Reading a minibinder interface through its substitutions

The target is an anti-sigma factor antagonist from Dactylosporangium.

Target sequence: MTDGIATGTVGGCVVVTPTGALDVATSPELHSLLHQTLDDGETRLVLDLSQVDFIDSTALRVLVSIHKRLREGGGFAVVCPHARIRRIFDLTALDRVLTLTDTVDEALEALSRPQP

Starting minibinder sequence: SRREGVEEFLDALLEFHEDGELTAREARRAFRRFRRFLEREAGDSEAGREYREAFDEREPIFDEIAAQ

Predicted starting complex, target first:
């Protein structure tokens, strides 16, 4: 059982919800969990950061790796309601690369829409 | 480590440019903004010195792509 990371399936998407800090000590477990989920055949992933109060550069690397796997055949959305975390995405330009939403429901809608 | 995470992310900014997800100017702006943010947070600490090295090593590459 993965401590501090909840997973579930909602609306055909896997929703992964880590808790607390995502840093050098905790990001490797998240990285492994997300990639295993994709290795198991899932193509639509929501990373819910609503329970996360801190991220650093090791977490950014994890997000980039998942984005790269899903950008050409799947869907990846990140739920990020907290302004402090959103600021990190703004200054790193990840808000121009990733699909960011305020809620899980918005992420599920974004991933269920017909693709342009 | 935190330094390695920064290095890998800066390399990813270059990849986003190469893949067309960011323009060269957007990638360089992100490089500069992220550098300023991390240096302000870390100051003259050990972490700040490690971040500075990671950014210094890569700055010429970002300057070169933006000049093209």
């Amino acid at each position: 059982m993965t401590d501090g990371i909840a997973t579930g399936t909602v609306g055909g998407c896997v929703v992964v919800t880590p808790t607390g800090a995502l840093d050098v000590a905790t990001s490797p477990e998240l990285h492994s969990l997300l990639h295993q989920t994709l290795d198991d055949g899932e193509t639509r992933l929501v990373l819910d950061l609503s329970q996360v109060d801190f991220i650093d550069s090791t977490a950014l690397r994890v997000l980039v790796s998942i984005h790269k796997r899903l950008r050409e055949g799947g869907g990846f959305a990140v739920v990020c309601p907290h302004a402090r975390i959103r600021r990190i995405f703004d200054l790193t330009a990840l808000d121009r690369v990733l699909t960011l939403t305020d809620t899980v429901d918005e992420a599920l809608e974004a991933l269920s829409r017909p693709q342009p | 480590s935190r330094r390695e995470g920064v290095e890998e992310f800066l390399d990813a900014l270059l990849e986003f440019h190469e893949d067309g997800e960011l323009t060269a100017r957007e990638a360089r702006r992100a490089f500069r903004r992220f550098r300023r943010f991390l240096e302000r947070e870390a100051g003259d600490s050990e972490a700040g010195r490690e971040y500075r090295e990671a950014f210094d090593e890569r700055e010429p590459i970002f300057d070169e792509i933006a000049a093209q």

All structures here are computer models, and all effects on binding are predictions from scoring them, not measurements.

What happens if the binder takes D19P and R33K together? Asp19, in its first helix, forms a salt bridge with target Arg71. Arg33, in its second, lies against target Asp90 and Leu91, pairing with the charge of Asp90 and hydrogen bonding to its backbone. The variant scores far below the starting design, which remains the reference, the best design so far. Pro19 hardly reaches Arg71, and Lys33 keeps the salt bridge but loses the hydrogen bond. Proline may also disturb the helix, though this trial cannot apportion the damage.

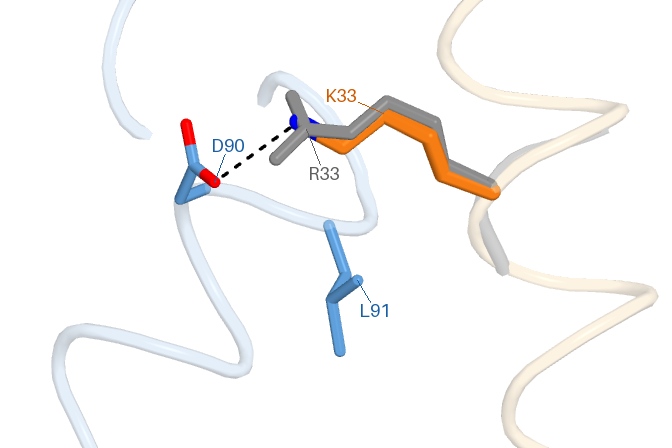
R33K beside target Asp90 and Leu91, with the old side chain in gray, the new one in orange and target residues in blue. Throughout, dashed lines are the polar contacts of just the one model drawn; the text follows the consensus of the predictions, so the two can differ.

How does F9R fare, given that Phe9 in the binder's first helix sits among target Leu60, Val64, Thr92 and Leu94? The predicted effect is strongly negative. The model finds no reliable placement for the binder, probably because this largely nonpolar patch cannot compensate for burying a charge.

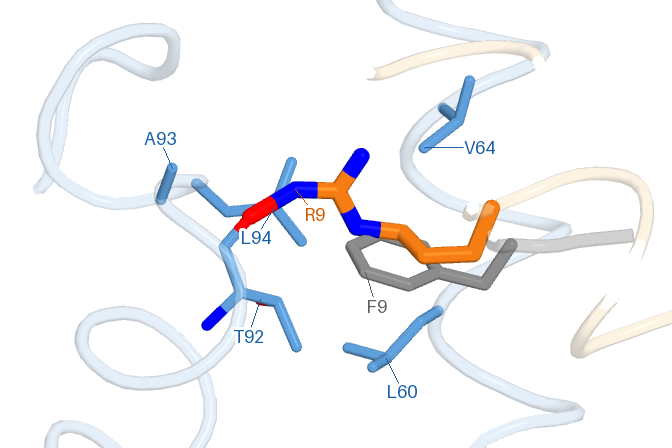
F9R with target Leu60, Val64, Thr92 and Leu94.

What about R33M, which puts an uncharged chain where the binder's arginine meets target Asp90 and Leu91? It scores below the reference. Methionine still touches Leu91, but the salt bridge and hydrogen bond to Asp90 are gone, and binder Phe16 loses contact with target Leu94. Arginine's polar tip seems to supply something that packing alone does not.

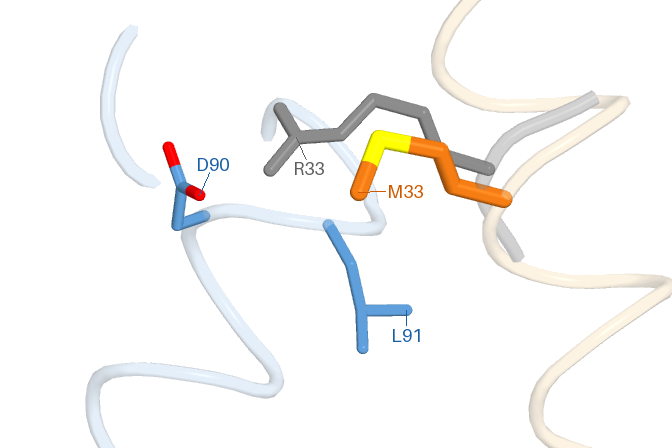
R33M next to target Asp90 and Leu91.

Gly5, in the binder's first helix, only grazes target Ser57. What does G5D do? The predicted effect is positive, and this design becomes the reference. Asp5 rests against target Thr58, hydrogen bonds to it, and forms a salt bridge with target Arg61. These contacts plausibly explain the gain, and replacing a flexible glycine may also steady the helix.

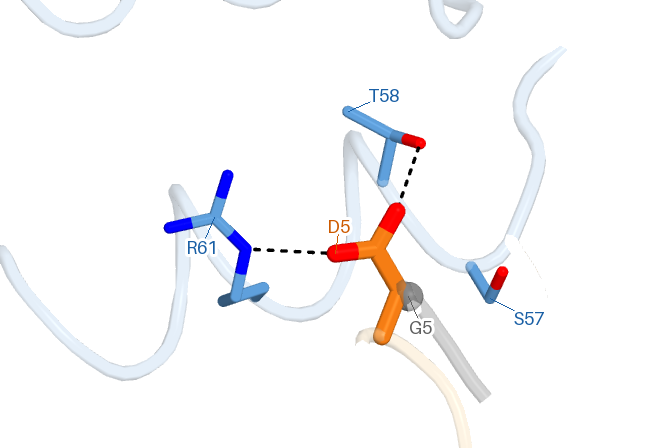
G5D with target Ser57, Thr58 and Arg61.

What follows from adding a hydroxyl to each of two rings in the binder's second helix, through F34Y and F37Y? In the reference, Phe34 touches target Leu60 and Thr92, and Phe37 touches target Leu91. The pair scores above the reference, and both are carried forward. The tyrosines keep those contacts, while Tyr34 adds target Leu91 and Tyr37 adds target Ile88, contacts the phenylalanines also make in the starting model. Fuller coverage of this surface may help, but neither substitution can be credited alone.

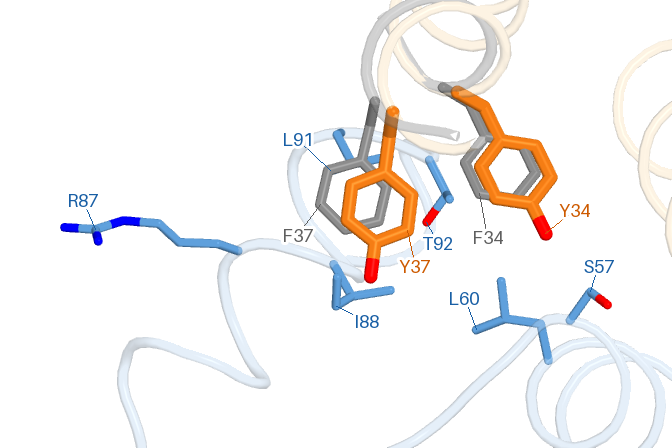
F34Y and F37Y with target Leu60, Ile88, Leu91 and Thr92.

Glu26, in the binder's second helix, lies along target Arg96 and forms a salt bridge with it. What happens when E26Q removes the charge? The score is about level, so the reference keeps Glu26. Glutamine stays against Arg96 without the bridge, suggesting that this charge pair adds little, as is common where water competes for the charges.

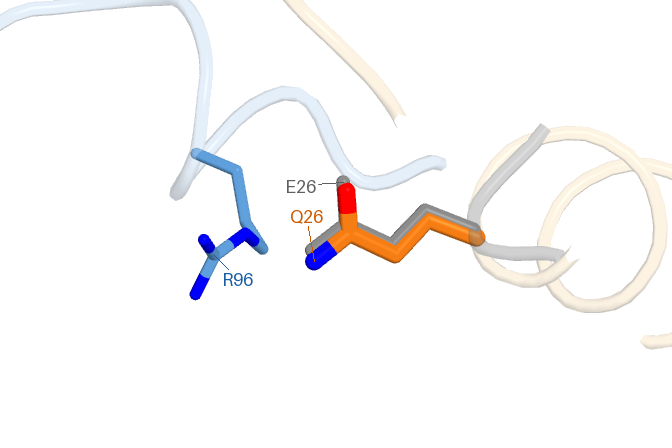
E26Q beside target Arg96.

How does the binder's first helix respond to A12L with F16I? Ala12 scarcely meets target Val64, while Phe16 contacts target Val64, His67, Leu94 and Val97. The predicted effect is negative. Leu12 reaches target Leu60, Arg61 and Val64, but Ile16 only brushes Val64, Leu94 and Val97. Binder Asp5 leaves target Ser57 and Thr58 and approaches the like charge of target Asp56, while binder Glu8 gains target Ser57 and binder Glu15 pairs with Arg61. The helix may have shifted unfavorably, through either substitution or both.

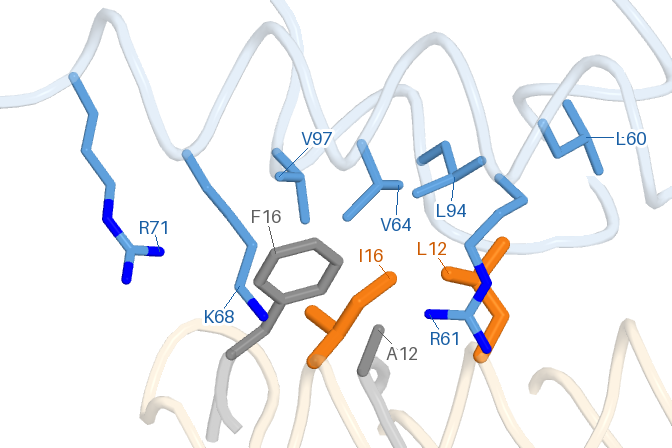
A12L and F16I with target Leu60, Arg61, Val64, Leu94 and Val97.

What does Y34H do where the binder's tyrosine covers target Leu60, Leu91 and Thr92? It scores far below the reference. His34 retains only Thr92, and packing is also lost between binder Phe16 and target Leu94 and between binder Arg33 and target Asp90. The smaller, more polar ring is probably a poor partner for the two leucines.

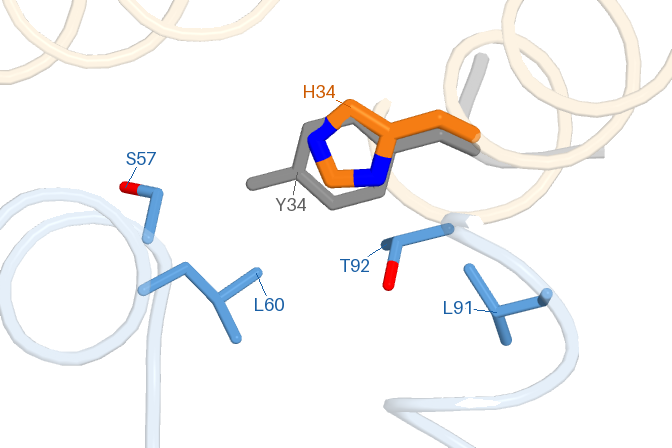
Y34H among target Ser57, Leu60, Leu91 and Thr92.

Glu21, in the loop between the binder's first two helices, hydrogen bonds to target His67, forms a salt bridge with target Arg71 and touches target Val97. What comes of E21Q? The predicted effect is roughly neutral, and Glu21 stays. Glutamine preserves the hydrogen bond and the Val97 contact and rests against Arg71, although binder Phe16 loses target Leu94. The charge appears dispensable when shape and hydrogen bonding survive.

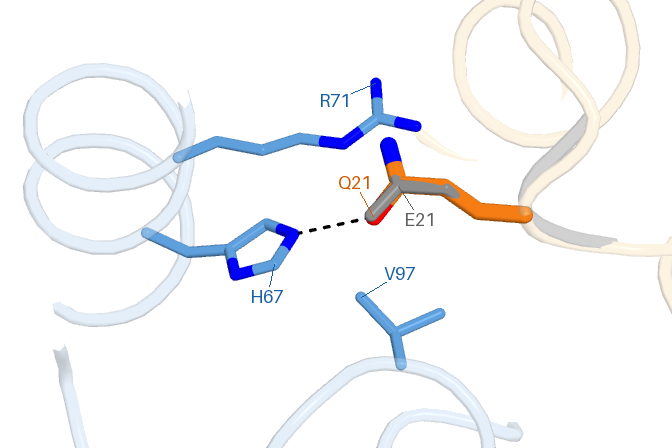
E21Q with target His67, Arg71 and Val97.

And F16L, which replaces the binder ring lying against target Val64, His67, Leu94 and Val97? It scores above the reference and takes its place. Leu16 touches just the two valines. Elsewhere, binder Ala12 and Asp19 settle against target Val64 and Arg71 respectively, and binder Tyr34 gains a hydrogen bond to target Ser57. Binder Asp5 gives up its packing with target Ser57 and Thr58 and its bridge to target Arg61. Leucine may let the whole binder seat better, even though it touches less itself.

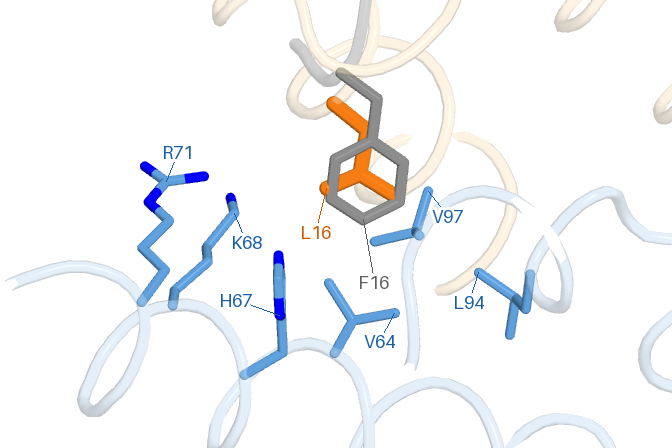
F16L with target Val64, His67, Leu94 and Val97.

Binder Ala12 now rests on target Val64, so what does A12S change? The score hardly moves, and alanine is retained. Serine makes the same contact, which suggests that a small side chain serves here with or without a hydroxyl.

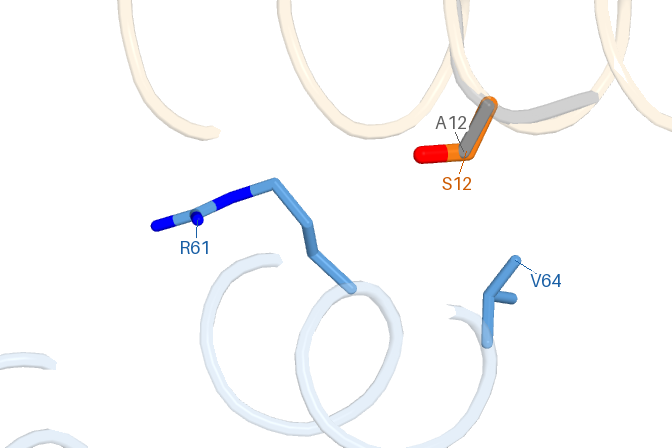
A12S near target Arg61 and Val64.

What if Y34L and Y37I exchange two binder rings for branched aliphatic chains? Tyr34 hydrogen bonds to the side chain and backbone of target Ser57 and lies over target Leu60, Leu91 and Thr92, while Tyr37 contacts target Ile88 and Leu91. The predicted effect is large and negative. Leu34 has no consistent partner, and Ile37 keeps only Leu91. Binder Ala12 loses target Val64, though binder Glu21 and Leu22 gain packing with target Arg71 and Ala93 respectively. The shorter chains probably lack the reach of the rings, but this trial does not separate their effects.

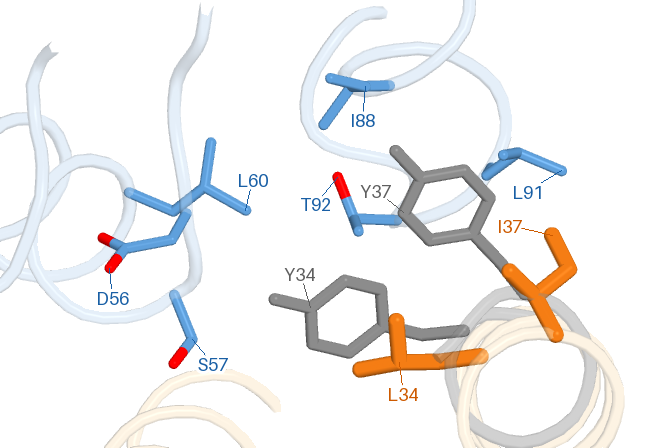
Y34L and Y37I with target Ser57, Leu60, Ile88, Leu91 and Thr92.

Back in the binder's loop, how does E21Y fare in place of the glutamate that engages target His67, Arg71 and Val97? This variant scores far below the reference. Tyrosine touches those same residues, and binder Leu22 gains target Ala93, but both the hydrogen bond and the salt bridge disappear. Since glutamine does without the charge, the likelier cause is the missing hydrogen bond to His67 or the bulk of the ring.

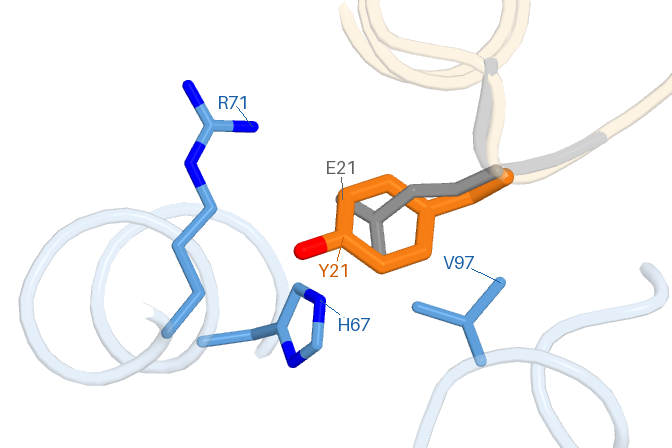
E21Y beside target His67, Arg71 and Val97.

What does Y37I do by itself, where the binder's tyrosine spans target Ile88 and Leu91? The predicted effect is strongly negative. Ile37 holds Leu91 but misses Ile88. Binder Tyr34 gains packing with target Ser57, yet binder Ala12 leaves target Val64, and binder Asp5 and Arg33 lose their hydrogen bonds to target Thr58 and Asp90. This substitution alone is enough for a large drop, perhaps because the ring helps position both helices.

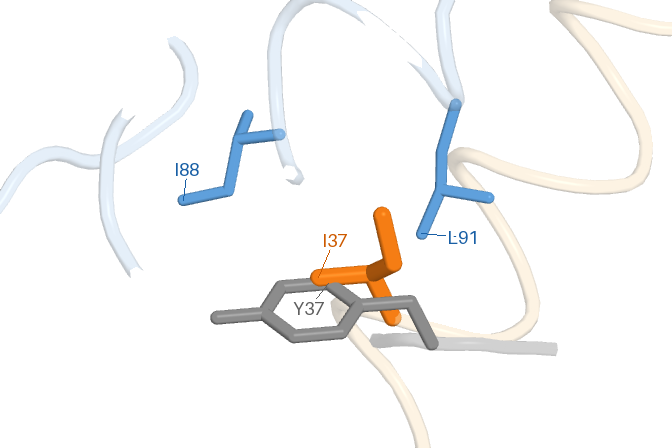
Y37I with target Ile88 and Leu91.

In the binder's second helix, Glu26 pairs with target Arg96 and Ala30 sits against target Thr92. What is the result of E26S with A30L? The design scores far below the reference. Its modelled position is too uncertain for contacts to be read. Given the tolerance for glutamine at position 26, crowding by Leu30 is a reasonable suspicion, although neither substitution is tested alone.

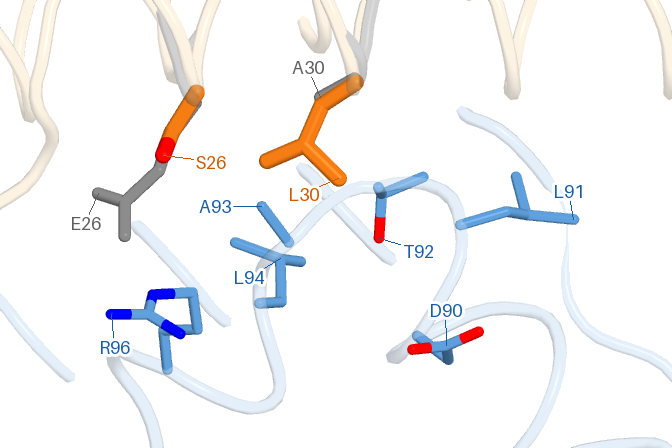
E26S and A30L, with the variant laid onto the earlier design's pose, near target Leu91, Thr92, Ala93 and Arg96.

How does L16W compare with the binder leucine that contacts target Val64 and Val97? Its predicted effect is negative. Tryptophan adds target His67 and Leu94, and binder Asp5 regains target Ser57 and Arg61. However, binder Phe9 trades target Leu60 for Val64, and binder Asp19 and Glu21 lose packing with target Arg71 and His67 respectively. The large ring seems to win its contacts at its neighbors' expense, consistent with leucine also scoring above phenylalanine.

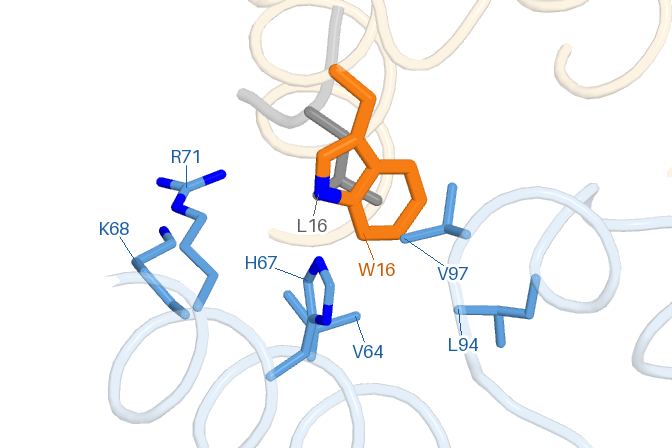
L16W with target Val64, His67, Leu94 and Val97.

What happens when E26I puts a nonpolar chain in place of the binder glutamate paired with target Arg96? The score is essentially unchanged, and the reference stands. Like glutamine, isoleucine lies against Arg96 without a salt bridge, so simple contact appears sufficient here.

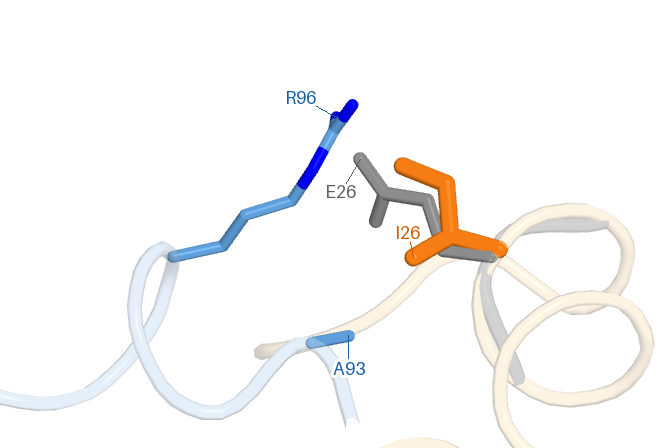
E26I near target Ala93 and Arg96.

The best design overall carries G5D, F16L, F34Y and F37Y. It scores far above the starting design, and its interface is predicted with confidence.

Final sequence: SRREDVEEFLDALLELHEDGELTAREARRAFRRYRRYLEREAGDSEAGREYREAFDEREPIFDEIAAQ

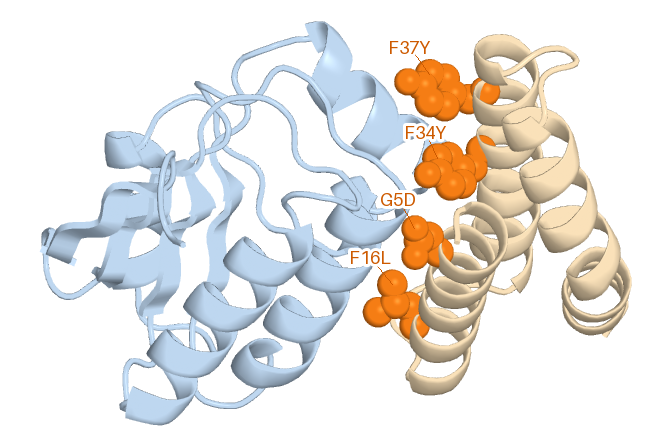
The whole final complex, with the target in pale blue, the binder in pale orange and the side chains that differ from the start as orange spheres.

What, then, does this target want from a binder? The predictions favor aromatic rings over its nonpolar surface: binder Phe9 against target Leu60, Thr92 and Leu94, binder Tyr34 against target Leu60, Leu91 and Thr92 with hydrogen bonds to Ser57, and binder Tyr37 across target Ile88 and Leu91. At binder position 16, they prefer leucine to larger rings beside target Val64 and Val97.

Around that center, they favor hydrogen bonds from binder Asp5 to target Thr58, from glutamate or glutamine at binder position 21 to target His67, and from binder Arg33 to target Asp90, the last with a salt bridge. Binder position 12 accepts alanine or serine, and position 26 accepts glutamate, glutamine or isoleucine.

In the binder, the predictions argue against arginine at 9, tryptophan at 16, tyrosine at 21, methionine at 33, histidine at 34 and isoleucine at 37. Proline at 19 and leucine at 30 or 34 also look risky, as does Leu12 with Ile16, although that evidence comes only from paired substitutions.